Reading an antibody interface on acyl carrier protein, one substitution at a time

The target is acyl carrier protein from Streptomyces.

Target sequence: MAVLSDELVECLIQGLGVPPDTIAPDATFEDLGLDSLALLELTVIYQEKTGYEPTGITPQSTLLEASTALQAHDDPAGAAPPLAKGTP

Starting antibody, with residues numbered sequentially along each chain: VH: EVQLVESGGGVVQPGRSLRLSCAASGFTFSDSVMHWVRQAPGKGPEWVAVIFTNGKNTHSADSVKGRFTISRDNSFNTLYLQMNSLGPEDTAVYYCARLGYDPRRERYSEGLDFWGQGTLVTVSS VL: QSVLTQPPSVSGAPGQRVTISCTGSSSNIGSFFSVHWYQQLPGRAPKLLIFDDNERPSGVPDRFSGSKSGTSASLAITGLQTEDEAYYYCQSYDLSLAAAVFGGGTKVTVL

This is the structural model for those sequences.
């Protein structure tokens, strides 16, 4: 039942320029060619877009694993509202 | 030979602005992630900001967020730091630095492999 | 203070071995980030000495070596020489701060 996070995918494509045809649930960030600094950049973009600090993401995480971790973390009742705008 | 040359430092009063420049040569500037790092007298380095190759993705330390803006002009091989609302805590030598890249592995080495000589900013009343 | 902790000074006689510790946390060294080391001679900019935990740039002698374990890293200098007298800084990235983070520096004194 788990699905890719639309916010994560948008950050990958629009924020980091990842080709859309490489996006797959079982791909890791490392498979997409993202090193540690690219993941740091992704966390900055994601936090600015959503308002949530991303946790539980490593280069060896699959996009589905990361989506599951982010969705569980990002659904706190009454937390600060996420950023409303898309990528810069 | 790789060169990074900072300029624009000086003595300013609190609340004023300065713009630093870093002229780059000897490498493909547009392919490099660039940083500003500062070092207060007698202290270790403190990271200030990063700008990625397209010039749109940037990030700054919390201590300068909202006051400092990193930017780049890939046509002129120049990195910039606009510093507004300067205070005494911003007194430091400011270095531009290049993120290392390993072309064999086609990935960043994640260390800062070249640093300029630095430019001194002194904020004093 | 500094996110990464280093001893303020270490010393050794010429030819001896010295080590410099760099202690972080689970959000930086204890995560997936590498540790880098810089040498700073007096009045000079820092110079990359070790990157990616244990890699030496071209021109850095093999008497400099780095290692990482858990939330800590170490720089070792063997065959200590007078020109090694300098400040040494460790650096990594911190996921919680979304930032590059440095140690406060270690002065190496050659006796």
């Amino acid at each position: 039942m788990a699905v890719l996070s639309d916010e994560l995918v948008e950050c990958l494509i629009q924020g980091l320029g990842v080709p859309p045809d490489t996006i797959a649930p079982d791909a890791t960030f490392e498979d997409l060619g993202l090193d540690s600094l690219a993941l740091l950049e992704l966390t900055v973009i994601y936090q600015e877009k959503t308002g949530y600090e991303p946790t539980g993401i490593t280069p060896q995480s699959t996009l589905l694993e990361a989506s599951t971790a982010l969705q569980a973390h990002d659904d706190p009742a009454g937390a600060a509202p996420p950023l409303a705008k898309g990528t810069p | 030979e790789v060169q990074l040359v900072e300029s624009g430092g000086g003595v300013v009063q609190p609340g004023r602005s300065l713009r630093l420049s870093c002229a780059a040569s000897g490498f493909t500037f547009s392919d490099s992630v660039m940083h500003w790092v500062r070092q207060a007298p007698g202290k270790g380095p403190e990271w200030v900001a990063v700008i990625f190759t397209n010039g749109k993705n940037t990030h700054s330390a919390d201590s300068v967020k909202g006051r400092f803006t990193i930017s780049r002009d890939n046509s002129f091989n120049t990195l910039y730091l606009q510093m507004n609302s300067l205070g005494p805590e911003d007194t430091a030598v400011y270095y531009c630095a290049r993120l290392g890249y390993d072309p064999r592995r086609e990935r960043y080495s994640e260390g800062l492999d070249f640093w300029g000589q630095g430019t001194l900013v002194t904020v004093s009343s | 203070q500094s996110v990464l902790t280093q001893p303020p000074s270490v010393s050794g006689a010429p030819g001896q071995r010295v080590t410099i510790s760099c202690t972080g946390s689970s959000s930086n060294i204890g995560s997936f980030f590498s540790v880098h080391w810089y040498q700073q001679l007096p009045g000079r900019a820092p110079k990359l000495l070790i990157f990616d935990d244990n890699e030496r740039p071209s021109g850095v002698p093999d008497r400099f070596s780095g290692s990482k374990s858990g939330t800590s890293a170490s720089l070792a200098i063997t065959g200590l020489q007078t020109e090694d007298e300098a400040y040494y800084y460790c650096q990594s990235y911190d996921l919680s701060l979304a930032a590059a983070v440095f140690g406060g520096g270690t002065k190496v004194t050659v006796l």

The structures described here, and the verdicts on each variant, come from computed interface predictions; no binding affinity was measured.

The first variant carried the substitution heavy-chain phenylalanine 52 to leucine, in CDR-H2. The predicted effect was negative, and the starting antibody remained the incumbent. Neither version gave a pose clear enough to say what residue 52 was touching, so contacts cannot explain the result. What can be said is that leucine kept the nonpolar character but gave up the aromatic ring.

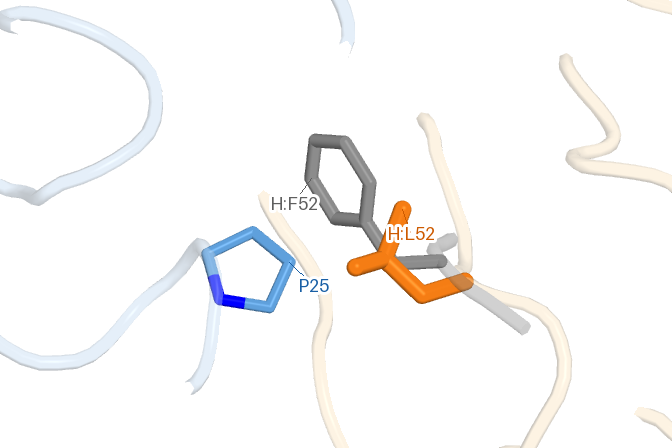
Heavy-chain phenylalanine 52 to leucine, with the old side chain in gray, the new one in orange and target Pro25 in blue. Each close-up shows one of several predicted models, with close polar atoms joined by dashes; the discussion ignores those that don't recur across predictions.

Next came heavy-chain phenylalanine 52 to glycine, at the same CDR-H2 position. Here too the predicted effect was negative, and the incumbent stayed as it was. Glycine removes the side chain altogether, but again neither model placed residue 52 reliably against the target, so the cause is left open.

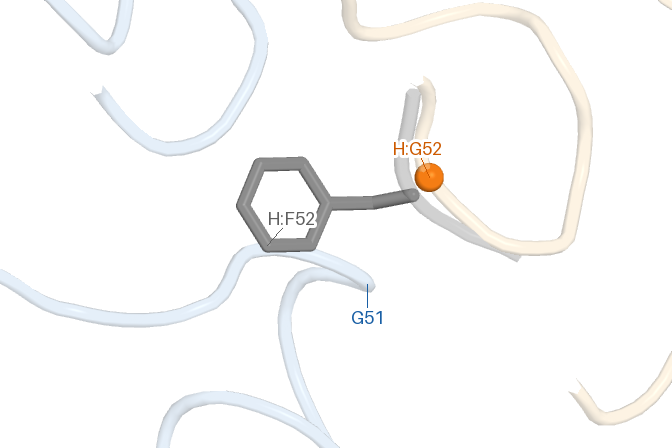
Heavy-chain phenylalanine 52 to glycine, shown with target Gly51.

Attention then moved to CDR-H3, with heavy-chain tyrosine 108 to lysine. The predicted effect was positive, and this variant became the incumbent. Tyr108 had no dependable contact to report. Lys108 came within light reach of target Asp35 and Leu37. A plausible reason is charge, since a positive lysine suits a negatively charged aspartate, though contacts this slight make the inference a cautious one.

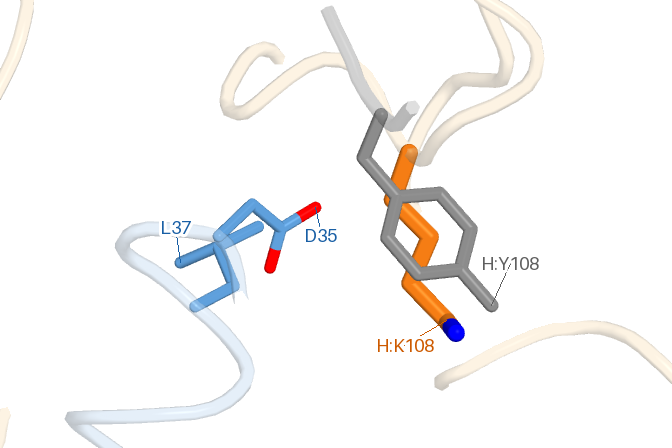
Heavy-chain tyrosine 108 to lysine, shown with target Asp35 and Leu37.

On this new background, heavy-chain phenylalanine 52 was changed to alanine. The predicted effect was strongly negative, so the substitution was not kept. In the incumbent, Phe52 now rested against target Glu41; with Ala52, no trustworthy placement was left. Alanine is nonpolar but much smaller, and it probably offers too little surface to replace the ring.

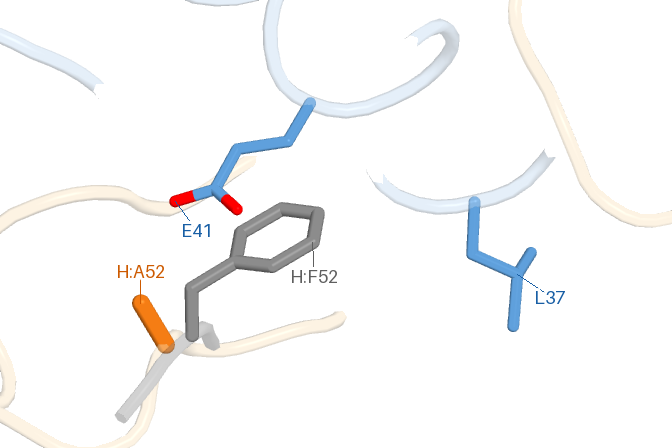
Heavy-chain phenylalanine 52 to alanine, shown with target Leu37 and Glu41.

The following variant carried heavy-chain arginine 107 to glutamate, in CDR-H3. The predicted effect was strongly positive, and glutamate was carried forward. Arg107 had only grazed target Asp35, whereas Glu107 made a hydrogen bond to target Ser36 through its backbone. Elsewhere, heavy-chain Phe52 gained contact with target Leu40, and heavy-chain His59 reached target Gln47 and Glu48, while light-chain Phe32 and Phe33 lost their contacts with Ser36. Charge alone would have favored arginine beside an aspartate, so the contacts give no simple side-chain reason. The gain came with a rearranged interface.

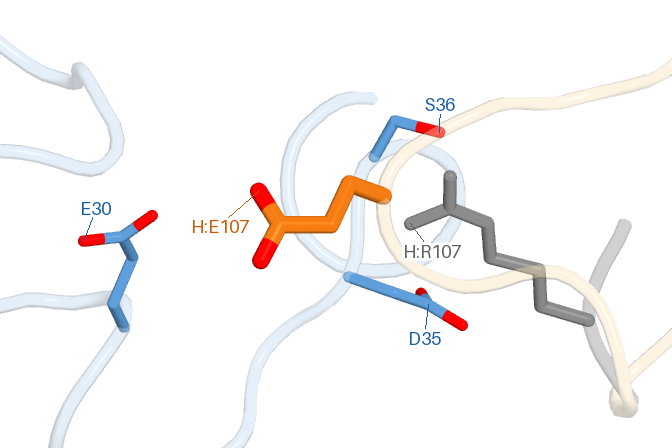
Heavy-chain arginine 107 to glutamate, shown with target Glu30, Asp35 and Ser36.

Heavy-chain lysine 108 to phenylalanine tested the neighboring position again. The predicted effect was negative, and Lys108 stayed. In the incumbent, the backbone of Lys108 hydrogen-bonded to target Ser36. Phe108 lost that bond and lay against target Leu37 instead. Light-chain Leu95 picked up target Thr43 but let go of Thr55, and heavy-chain His59 and Tyr101 lost their contacts with Gln47 and Leu37. Together with the earlier tyrosine, this suggests that an aromatic side chain suits this position less well than a positively charged one.

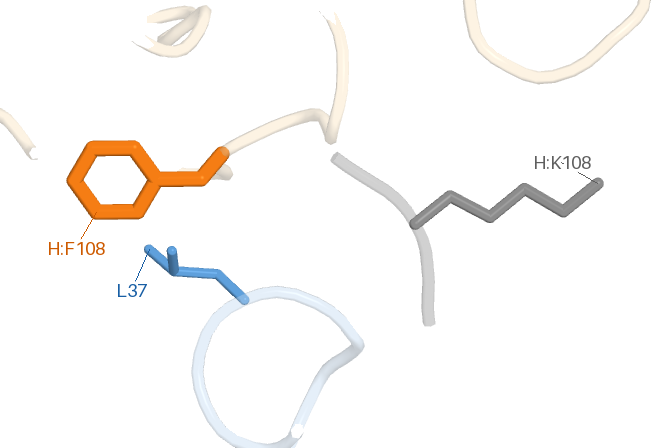
Heavy-chain lysine 108 to phenylalanine, shown with target Leu37.

On the light chain, alanine 98 to asparagine altered CDR-L3. The predicted effect was strongly negative, and alanine was retained. Ala98 had sat against target Thr43 and Val44. Asn98 formed hydrogen bonds to Thr43 and Gln47 and touched Pro54, but its contact with Val44 was gone, as were light-chain Leu95's contacts with Pro54 and Thr55 and heavy-chain His59's with Gln47. New hydrogen bonds did not make up for this, perhaps because a larger, polar side chain fits poorly where a small nonpolar one had been.

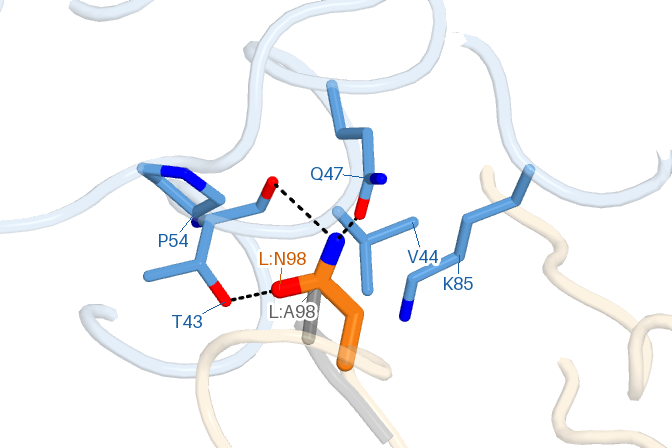
Light-chain alanine 98 to asparagine, shown with target Thr43, Val44, Gln47, Pro54 and Lys85.

Light-chain leucine 95 to glutamate was also in CDR-L3. The predicted effect was strongly negative, leaving the incumbent in place. Leu95 had lain firmly against target Pro54 and Thr55. Glu95 spread faint contacts over residues 54 to 58 and Thr43, with none of them close. Light-chain Phe32 gained contact with Ser36, which did not rescue the variant. The likely reason is that a charged side chain is a poor substitute for a greasy one beside a proline.

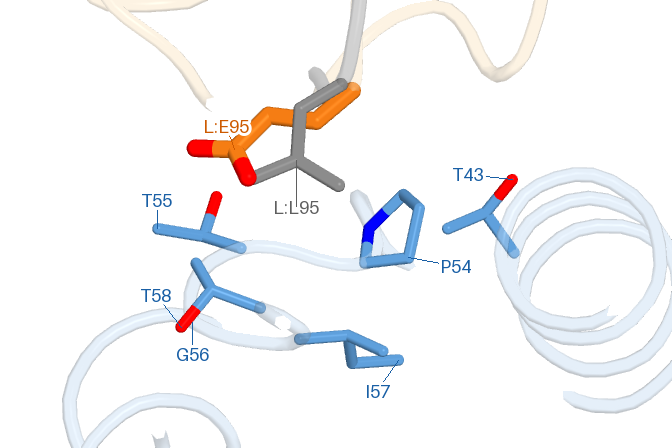
Light-chain leucine 95 to glutamate, shown with target Thr43, Pro54, Thr55, Gly56, Ile57 and Thr58.

One residue along, light-chain serine 96 was changed to leucine. The predicted effect was strongly negative, and serine was kept. Ser96 had been in contact with target Glu53, while Leu96 only skimmed Pro54. Several heavy-chain contacts went too: His59 with Gln47, Tyr101 with Leu37, and the salt bridge from Lys65 to Glu48. Light-chain Phe32 gained Ser36. A nonpolar leucine is presumably a weaker partner than a small polar serine for a charged glutamate.

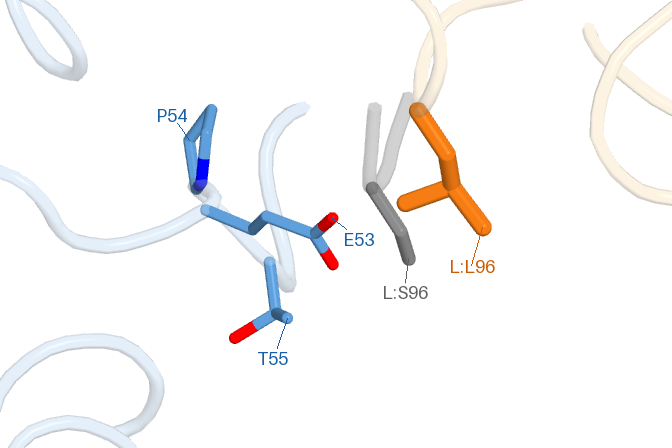
Light-chain serine 96 to leucine, shown with target Glu53, Pro54 and Thr55.

Heavy-chain phenylalanine 52 to aspartate returned to CDR-H2. The predicted effect was strongly negative, and phenylalanine stayed. By this point Phe52 was touching target Leu40, Glu41 and Val44, and with Asp52 no reliable contact remained. Aspartate is small, polar and negatively charged, which probably suits neither the two nonpolar residues nor the glutamate between them.

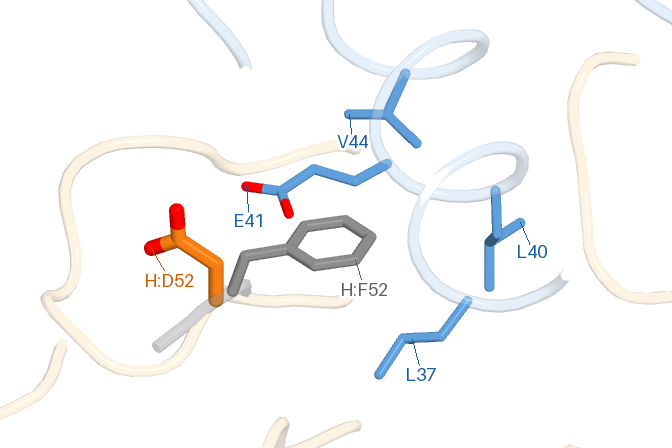
Heavy-chain phenylalanine 52 to aspartate, shown with target Leu37, Leu40, Glu41 and Val44.

Light-chain alanine 98 to proline gave another look at that CDR-L3 position. The predicted effect was negative, though less severely so than for asparagine, and alanine remained. Pro98 kept contact with target Thr43 and Val44 and added Gln47 and Pro54, and the backbone of light-chain Leu97 gained a hydrogen bond to Gln47. Against that, His59, Tyr101 and Leu95 each lost a contact. More touching at residue 98 did not mean a better prediction. The bulk beyond alanine may be what disturbs the neighbors.

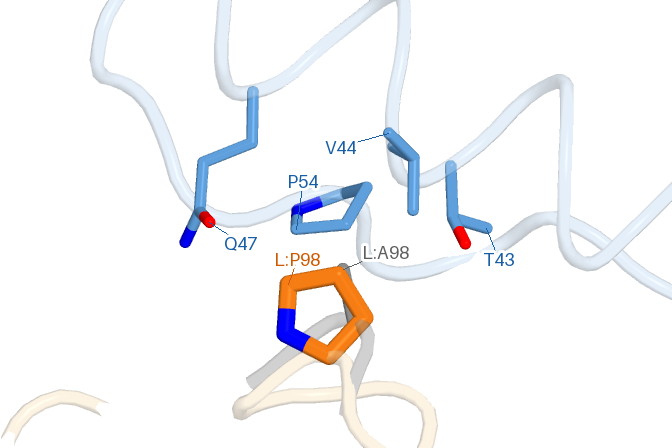
Light-chain alanine 98 to proline, shown with target Thr43, Val44, Gln47 and Pro54.

The next substitution was light-chain leucine 95 to glutamine. The predicted effect was strongly negative, and leucine was retained. The contacts of Leu95 with target Pro54 and Thr55 gave way to a faint brush with Leu40. Glutamine carries no charge, so the trouble with glutamate here was probably not charge alone; polarity appears to be enough.

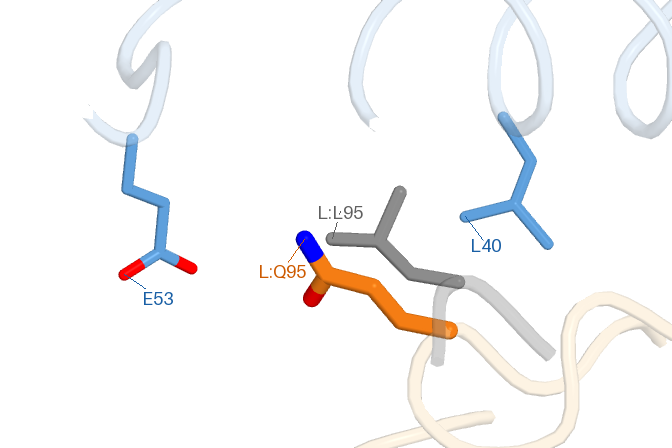
Light-chain leucine 95 to glutamine, shown with target Leu40 and Glu53.

Light-chain tyrosine 93 to lysine followed, again in CDR-L3. The predicted effect was strongly negative, and the incumbent did not change. Tyr93 had rested against target Leu40, and Lys93 had no dependable contact at all. An aromatic ring probably suits a leucine better than a charged, flexible chain does.

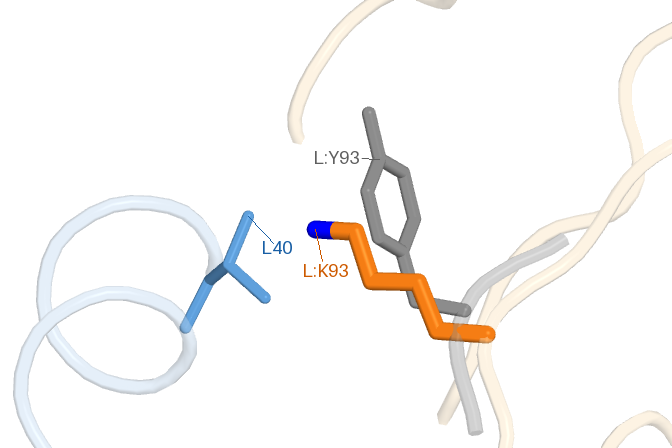
Light-chain tyrosine 93 to lysine, shown with target Leu40.

In CDR-H3, heavy-chain leucine 99 was changed to asparagine. The predicted effect was positive, and this variant became the incumbent. Leu99 had scarcely met target Leu37, while Asn99 made closer contact with it. Heavy-chain Lys108 also settled on Leu37, and light-chain Phe32 on Ser36. There were costs: His59 lost Gln47 and Glu48, Lys65 lost its salt bridge to Glu48, and Glu107 ended up near the like-charged Asp35. Side-chain polarity would not have predicted a gain beside a leucine, so the reason remains unclear.

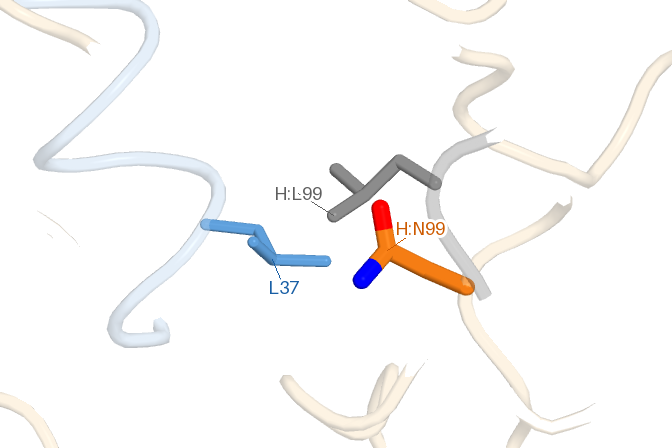
Heavy-chain leucine 99 to asparagine, shown with target Leu37.

Heavy-chain glutamate 110 to leucine came next, also in CDR-H3. The predicted effect was strongly negative, and glutamate was kept. Glu110 had hydrogen-bonded to target Ser36 and lain against it; Leu110 held no steady contact. Glu107 took up a hydrogen bond to Ser36, and Lys108 shifted from Leu37 to Asp35, without restoring the prediction. Leucine's side chain cannot hydrogen-bond, which probably accounts for part of the loss.

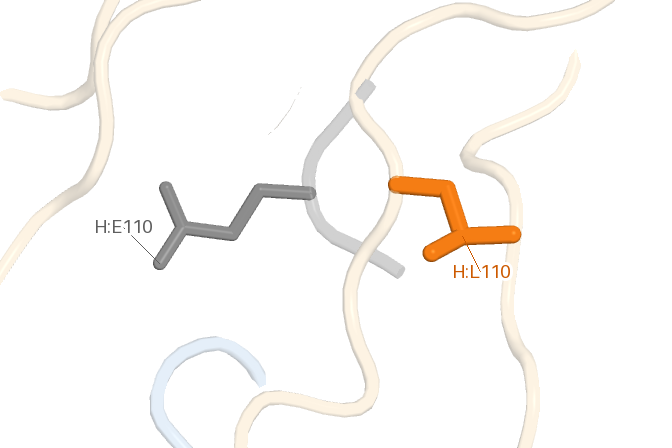
Heavy-chain glutamate 110 to leucine, with no target residue close enough to be drawn.

Heavy-chain threonine 58 to histidine altered CDR-H2. The predicted effect was neutral, and threonine stayed in the incumbent. Thr58 had only grazed target Val44 and Glu48, and His58 only grazed Val44. A residue this marginal to the interface would be expected to matter little.

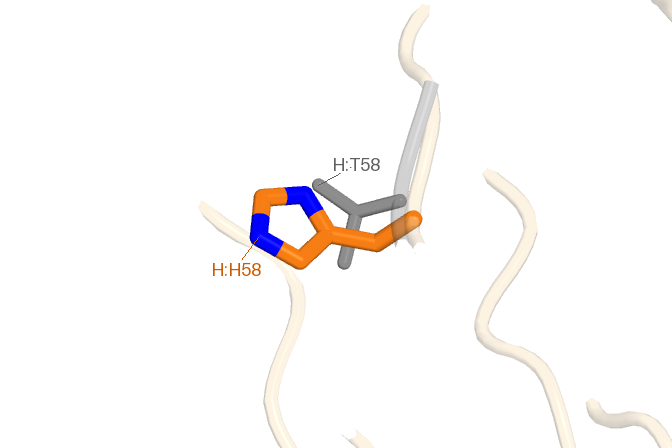
Heavy-chain threonine 58 to histidine, with no target residue close enough to be drawn.

Light-chain serine 96 to histidine revisited CDR-L3. The predicted effect was neutral, so serine was kept. Both residues hydrogen-bonded to target Gln47 through the backbone and also to Glu53, and His96 added closer contact with Glu53. Unlike leucine, histidine is polar, which may be why it was tolerated.

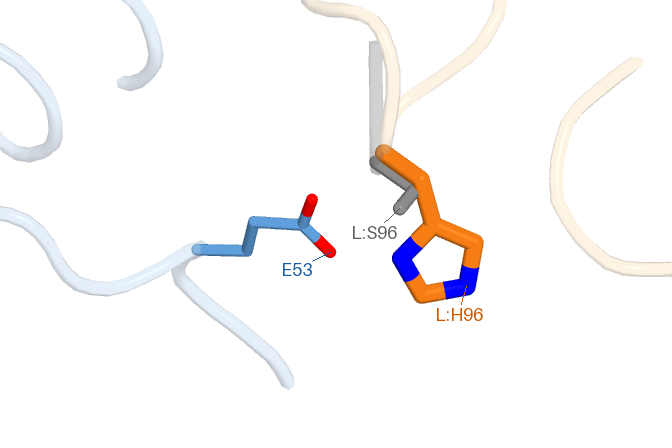
Light-chain serine 96 to histidine, shown with target Glu53.

The best design overall therefore combined three heavy-chain substitutions: tyrosine 108 to lysine, arginine 107 to glutamate and leucine 99 to asparagine. Its predicted improvement over the starting antibody was large, and its modelled interface was a confident one.

Final sequence: VH: EVQLVESGGGVVQPGRSLRLSCAASGFTFSDSVMHWVRQAPGKGPEWVAVIFTNGKNTHSADSVKGRFTISRDNSFNTLYLQMNSLGPEDTAVYYCARNGYDPRREEKSEGLDFWGQGTLVTVSS VL: QSVLTQPPSVSGAPGQRVTISCTGSSSNIGSFFSVHWYQQLPGRAPKLLIFDDNERPSGVPDRFSGSKSGTSASLAITGLQTEDEAYYYCQSYDLSLAAAVFGGGTKVTVL

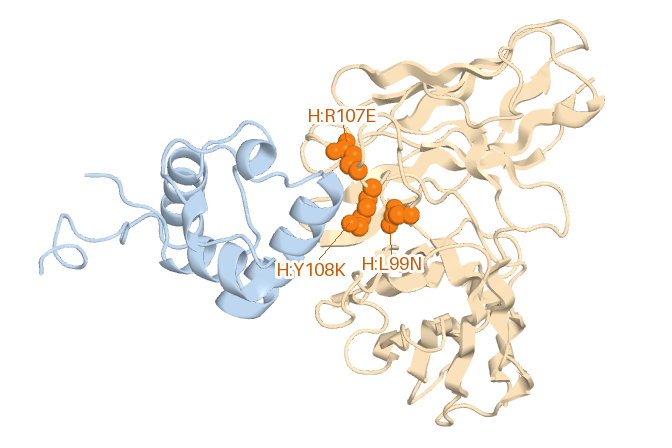
The whole final complex, with the target in pale blue, the antibody in pale orange and the side chains that differ from the start as orange spheres.

What does this target want from a binder? The predictions favor a large aromatic residue at heavy-chain 52, against target Leu40, Glu41 and Val44; leucine, glycine, alanine and aspartate all fared worse there. Light-chain 93 likewise favors tyrosine over lysine, against Leu37 and Leu40. Light-chain 95 favors nonpolar leucine over glutamate or glutamine, although Leu95 has no listed contact in the final model. Light-chain 98 favors small alanine, and light-chain 96 a polar residue near Glu53, with serine and histidine about equal.

In CDR-H3, the predictions favor lysine at 108 over either aromatic tried, glutamate at 110 for its hydrogen bond to Ser36, glutamate at 107 and asparagine at 99. The last two rest on a single comparison each, and their chemistry is not explained by the contacts. What the predictions advise against is shrinking or charging Phe52, putting polar groups at light-chain 95, and counting contacts as if each one were a gain: asparagine and proline at light-chain 98 both made new ones and still fared worse.